Side-chain replacements in a minibinder against IscX

The target was the Fe-S assembly protein IscX from Alphaproteobacteria.

Target sequence: MGLRWTDIHDIAIELEDAHPDVDIMHVRFTDLWKWVQALDDFDDDPEKSNEKVLEAIQMAWLDERD

Starting binder sequence: SNLSVEEKARELARLLRRYPGLPEEIRSRALLWLRVMRRIFPEALEGNEDAEYLFAGEPPPPGAQDEEIARNFRPILHRQFSKLYAAILAAAAQ

Here is the predicted structure of the unmutated complex.
């Protein structure tokens, strides 16, 4: 079963693997939205994203890198 | 600390108002933490004067909650708060 927008922790792991040099604090949400959907195992509706989910992903990504 | 993420949110909002000269990186990270709290745990900061000051002019968060996100995100919020709290105190001691 593929990753959905709510799989915050697993998305953060894959984002860190794919984008180890990104400045997470200043990421553009349009870039974040694209990068999550580009993950190989991502399988959710693009329109189900929202600011709440993207902010949660950003925070989880910071936590993963720490 | 035995503080809940809700109690930590109120403390972080208080610290941000008490120390307005924090380095931008620390302040931005703390504000992100609080924005996540406003969206995932909206009742935690309801009526909180410090949060009302910090987010003046921003729309109220949506009312809908996702229990799975809230439950899974608590450990992340605790770890990130501990890092922020230490950084804020270190910066404030300057």
């Amino acid at each position: 079963m593929g990753l959905r927008w709510t799989d915050i922790h697993d998305i953060a792991i894959e984002l860190e693997d794919a984008h180890p040099d990104v400045d997470i604090m200043h990421v553009r949400f349009t870039d974040l939205w694209k990068w999550v959907q580009a993950l190989d195992d991502f399988d959710d509706d693009p329109e189900k994203s929202n600011e709440k989910v993207l902010e949660a992903i950003q925070m989880a990504w910071l936590d993963e890198r720490d | 600390s035995n503080l809940s993420v809700e109690e930590k949110a109120r403390e972080l909002a208080r610290l941000l108002r008490r120390y307005p000269g924090l380095p931008e990186e620390i302040r931005s990270r703390a504000l992100l933490w609080l924005r996540v709290m406003r969206r995932i745990f909206p009742e935690a900061l309801e009526g909180n004067e410090d949060a009302e000051y910090l987010f003046a002019g921003e729309p109220p968060p949506p009312g809908a909650q996702d229990e799975e996100i809230a439950r899974n995100f608590r450990p992340i919020l605790h770890r990130q708060f501990s890092k922020l709290y230490a950084a804020i105190l270190a910066a404030a001691a300057q």

All structures and binding outcomes described here were computed, and none was measured.

1. The first replacement was I to L at binder position 76, and in the prediction it looked like a step backward. I76, in helix 4, had rested against target A60 and D63. Leucine is the same size but branches differently, so shape may have mattered, although the variant could not be placed reliably. The starting design remained the parent, the best design so far and the basis of the next trial.

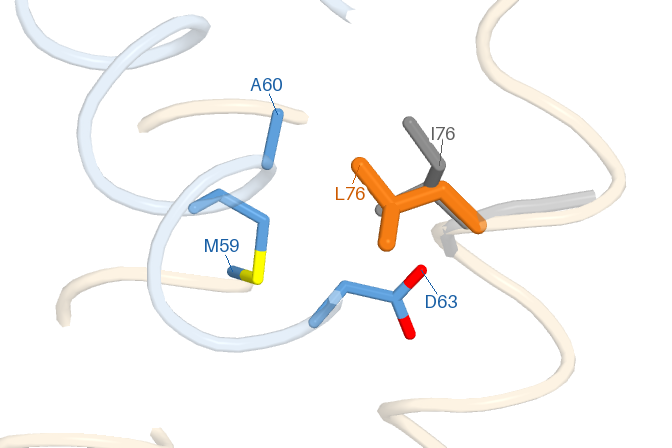
I to L at position 76, overlaid on the parent's pose near target M59, A60 and D63, with the old side chain gray, the new one orange and target residues blue. Dashes in these pictures mark polar contacts in a single prediction; some don't hold up in repeat predictions, and the text doesn't count them.

2. L to R at position 32 and I to S at position 69 together seemed strongly unfavorable to predicted binding. L32, in helix 2, had lain against target M25, E55, Q58 and M59, and I69, in helix 4, against target T6. No dependable pose emerged. Either polar replacement could have removed useful nonpolar packing.

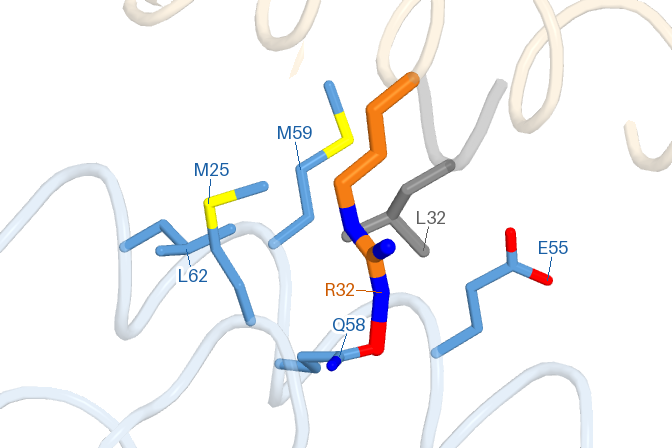
L to R at position 32, with target M25, E55, Q58, M59 and L62.

3. I to Y at position 40 made for a far better predicted binder, which became the parent. The isoleucine, in helix 2, had only grazed target K52 and A56. Tyrosine packed against both and hydrogen-bonded to the K52 backbone, suggesting that its ring filled an underused space. Elsewhere, binder Q65 met target T6, binder D66 formed a salt bridge with target K52, and binder E68 approached the like-charged target D7.

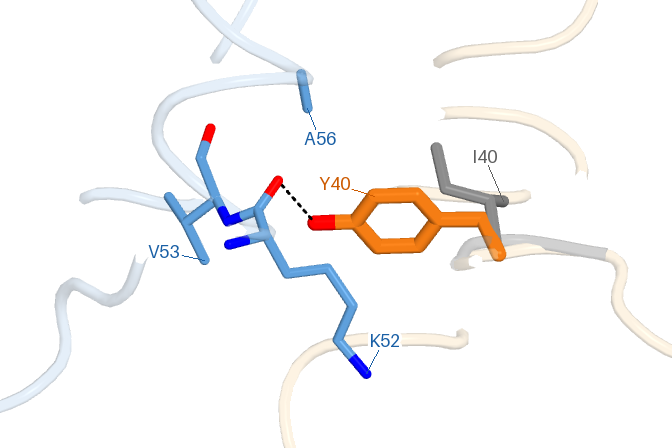
I to Y at position 40, with target K52, V53 and A56.

4. With R to K at position 39, predicted affinity rose, and the replacement was carried forward. Both side chains reached from helix 2 to form salt bridges with target E51 and E55 and pack against target K52 and E55, so local contacts did not explain the gain. New hydrogen bonds from binder Q65 and N72 to the backbones of target K48 and T6, respectively, may have contributed.

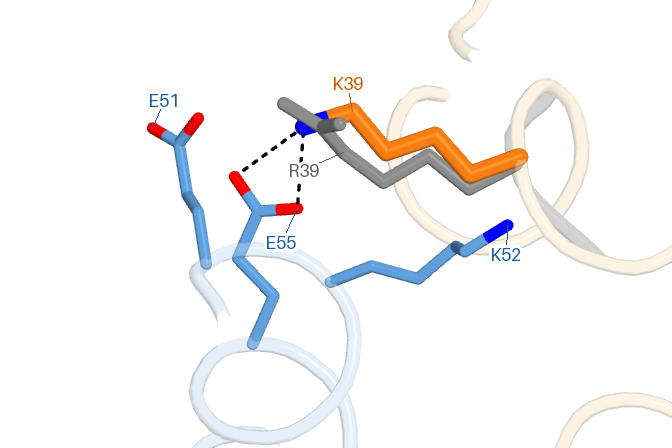
R to K at position 39, with target E51, K52 and E55.

5. For E to D at position 68 with I to Q at position 69, the computed result was a large loss. Both original residues had packed against target T6, and E68 had also hydrogen-bonded to it. The variant had no trustworthy pose, and either the shorter acid or the added polarity could have been responsible.

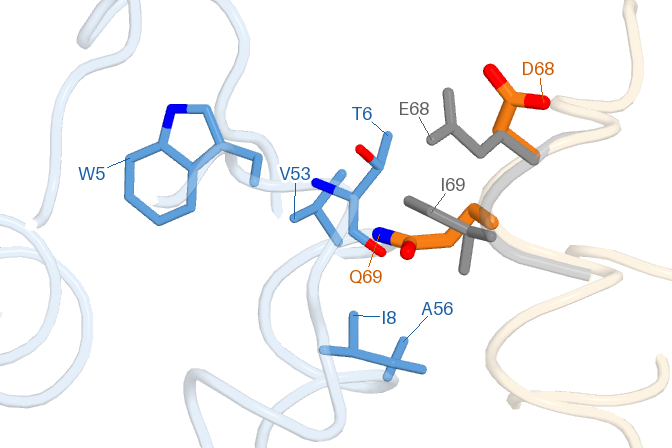
E to D at position 68 and I to Q at position 69, overlaid on the parent's pose near target W5, T6, I8 and V53.

6. With I to F at position 76, binding was expected to be far poorer. Isoleucine had touched target I8, M59, A60 and D63. The ring exchanged I8 and M59 for target H9, and binder N72 lost its hydrogen bond. Together with the leucine trial, this suggested a site that suited the shape of isoleucine more than hydrophobicity in general.

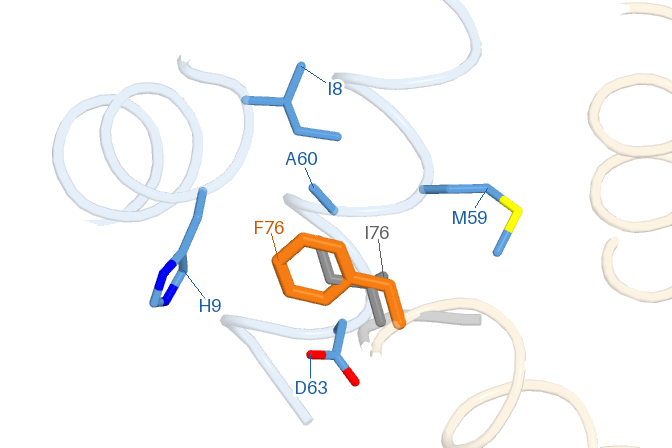
I to F at position 76, with target I8, H9, M59, A60 and D63.

7. R to H at position 79 looked like a long step backward in the prediction. Arginine, in helix 4, had formed a salt bridge with target D63. Histidine still touched and hydrogen-bonded to that acid, but it is shorter and mostly uncharged, so the missing charge was a plausible cause. Binder R35 also lost its salt bridge with target E55.

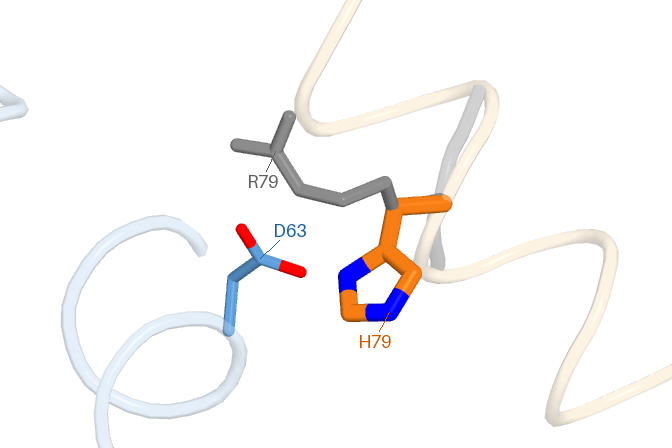
R to H at position 79, with target D63.

8. V to Y at position 36 and K to Y at position 39 seemed highly unfavorable to modelled binding. Residue 36 shifted its contact from target E55 to A56, which binder Y40 no longer touched, and residue 39 lost its salt bridges with target E51 and E55. Crowding and lost charge were both plausible, and the trial did not separate them.

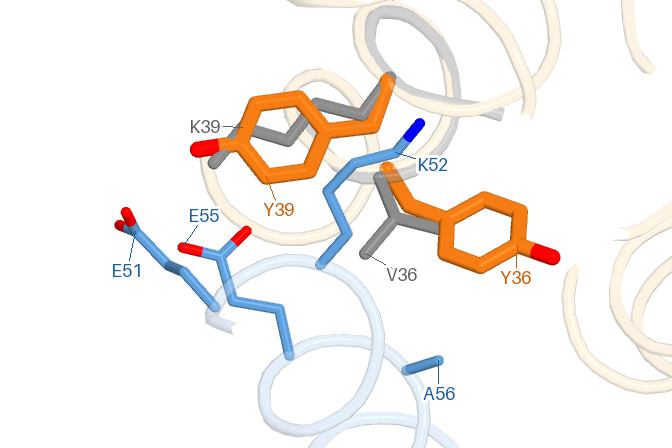
V to Y at position 36 and K to Y at position 39, with target E51, K52, E55 and A56.

9. E to T at position 68 made for a worse predicted binder. Threonine removed a negative charge near target D7, but kept neither the packing nor the hydrogen bond with target T6. The reach of glutamate apparently outweighed any repulsion, a reading consistent with trial 5.

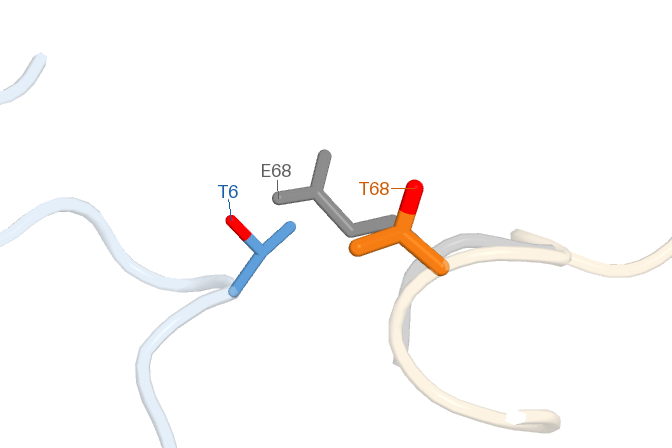
E to T at position 68, with target T6.

10. When Q to Y at position 65 went into the binder, predicted affinity fell sharply. Glutamine, in helix 4, had touched target T6 and hydrogen-bonded to the backbone of target K48. Tyrosine only brushed target K52, which lost its links to binder P61 and D66. The ring probably could not fit where the slender amide had.

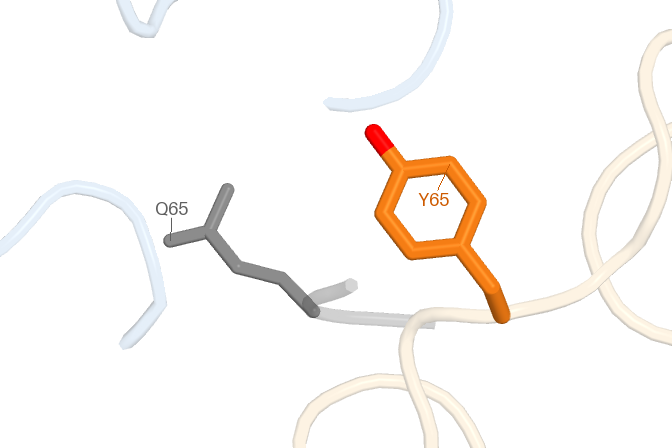
Q to Y at position 65, with the parent overlaid on the variant's pose.

11. For D to N at binder position 66, the computed result was a loss. Aspartate, in helix 4, had formed a salt bridge with target K52, whereas asparagine scarcely met target T6 and K52. Because the two side chains are similar in size, the comparison pointed to charge.

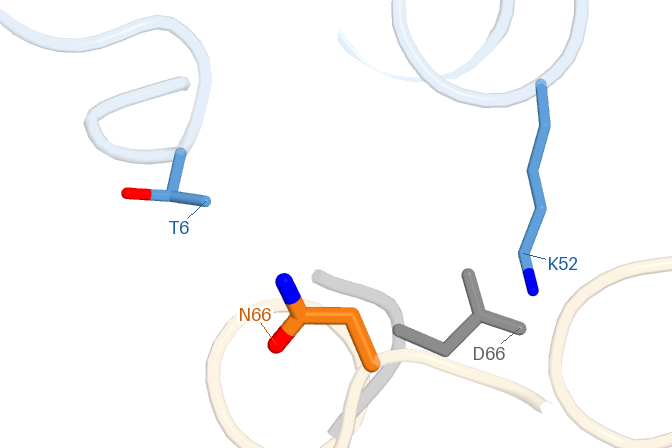
D to N at binder position 66, with target T6 and K52.

12. With R to Y at position 29 and I to V at position 69, binding was expected to be much poorer. Tyrosine, in helix 2, kept arginine's contact with target L62 but lost target M25 and the salt bridge with target D66. Valine still touched target T6. Position 29 was therefore the likelier cause, though it was not tested alone.

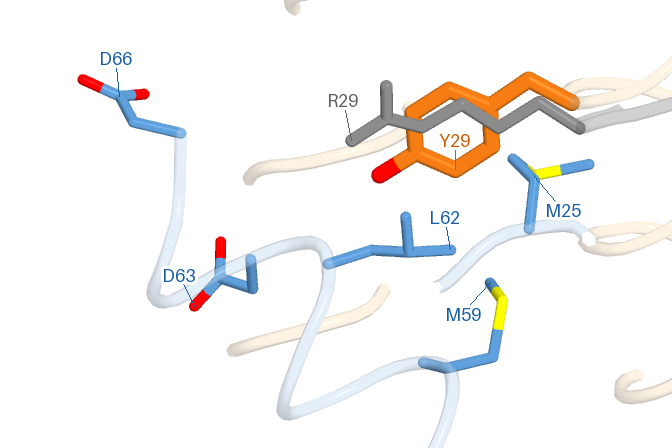
R to Y at position 29, with target M25, L62 and D66.

13. Q to M at position 65 looked like a major setback in the model. Methionine gave up the contacts with target T6 and K48 and only skimmed target K52. It resembles glutamine in length but lacks the amide, so this trial and the tyrosine trial both suggested a need for that hydrogen-bonding group.

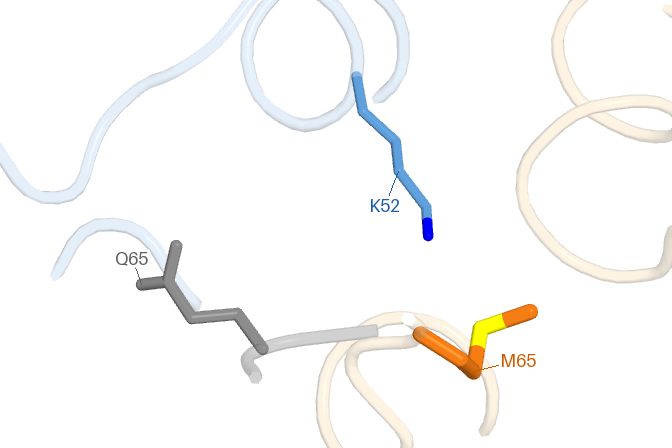
Q to M at position 65 near target K52, with the parent overlaid on the variant's pose.

14. D to P at binder position 66 seemed unfavorable to predicted binding. Proline made no lasting target contact, and binder Q65 slipped off target T6. As with asparagine, losing the salt bridge with target K52 was a likely cause, and proline may also have constrained the backbone.

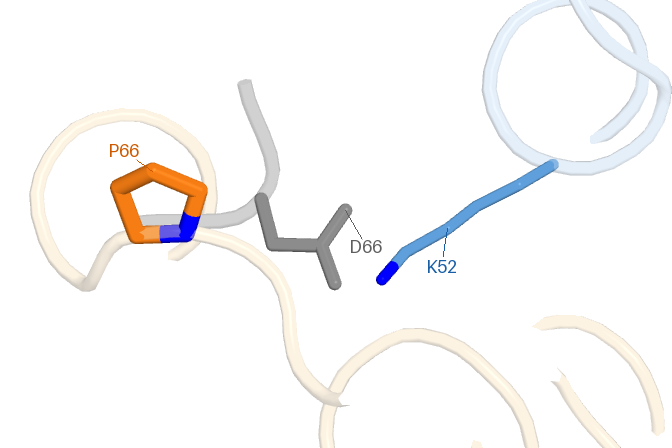
D to P at binder position 66, with target K52.

15. L to V at position 16 with F to L at position 73 made for a better predicted binder, and both were carried forward. Residue 16, in helix 1, had no stable target contact in either form. L73, in helix 4, touched target I8, A56 and M59 just as phenylalanine had, while binder N72 gained packing against target I8. The smaller side chain may have seated better, but neither replacement could be credited alone.

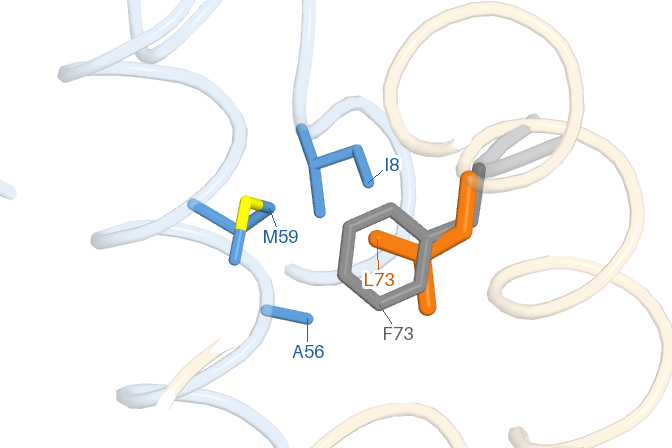
F to L at position 73, with target I8, A56 and M59.

16. With Y to F at position 40, predicted affinity roughly held, and the parent kept its tyrosine. Phenylalanine preserved the packing against target K52 and A56 without the hydrogen bonds to the backbones of target K52 and V53. This implied that the ring, more than the hydroxyl, supplied the benefit in trial 3.

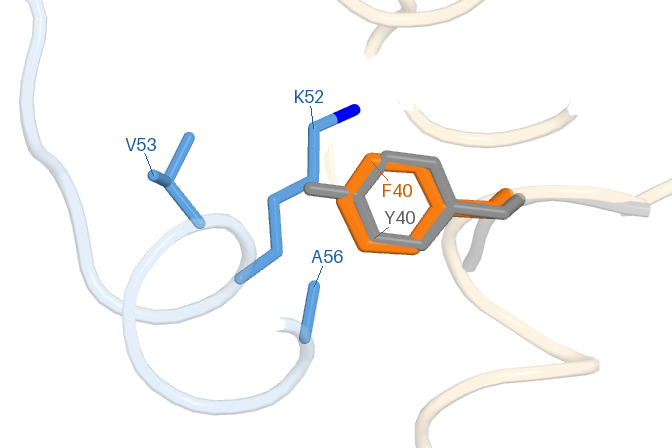
Y to F at position 40, with target K52, V53 and A56.

17. For Y to R at position 40 with L to F at position 73, the computed result was a large loss. Both original residues had touched target A56, and the variant could not be placed with confidence. Earlier parents had tolerated F73, so trading the ring at position 40 for a positive charge beside target K52 was the likelier cause.

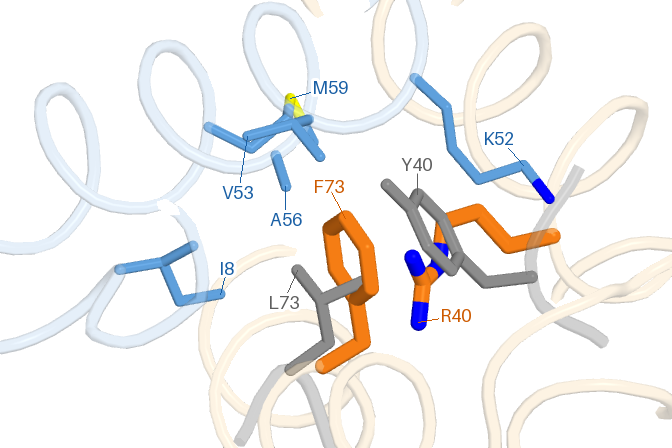
Y to R at position 40 and L to F at position 73, with target I8, K52, V53, A56 and M59.

The best design overall came from trial 15 and was predicted to bind far better than the start, with a confidently modelled interface. It carried L to V at position 16, R to K at position 39, I to Y at position 40 and F to L at position 73.

Final binder sequence: SNLSVEEKARELARLVRRYPGLPEEIRSRALLWLRVMRKYFPEALEGNEDAEYLFAGEPPPPGAQDEEIARNLRPILHRQFSKLYAAILAAAAQ

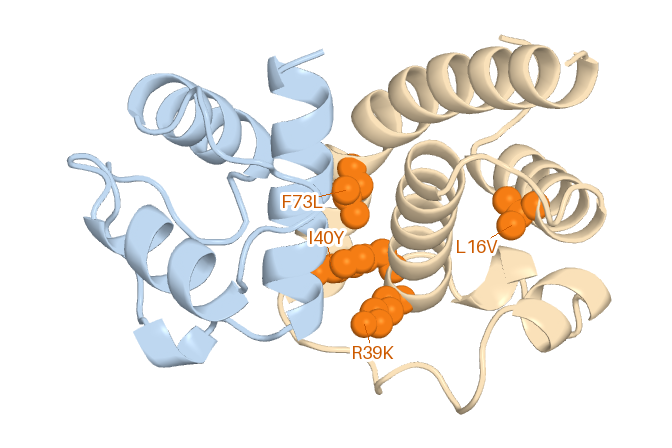
The final complex, with the target pale blue, the binder pale orange and the side chains that differ from the start as orange spheres.

The predictions favored a nonpolar center built from binder helices 2 and 4. Binder L32, W33, V36, L73 and I76 gathered around target M59, with isoleucine preferred at position 76. An aromatic ring at position 40 covered target K52 and A56, and binder I69 lay against target T6 and V53.

Around this center, they favored complementary charges: binder R29 facing target D66, binder R35 and K39 facing target E55 (with K39 also reaching target E51), binder R79 facing target D63, and binder D66 facing target K52. They also favored the long, hydrogen-bonding binder residues Q65 and E68 near target T6. They disfavored removing salt bridges, shortening residue 68, replacing the amide at position 65 and reshaping residue 76. On the weaker evidence of paired replacements, they also disfavored polar residues at positions 32 and 69, a bulky ring at 36 and arginine at 40.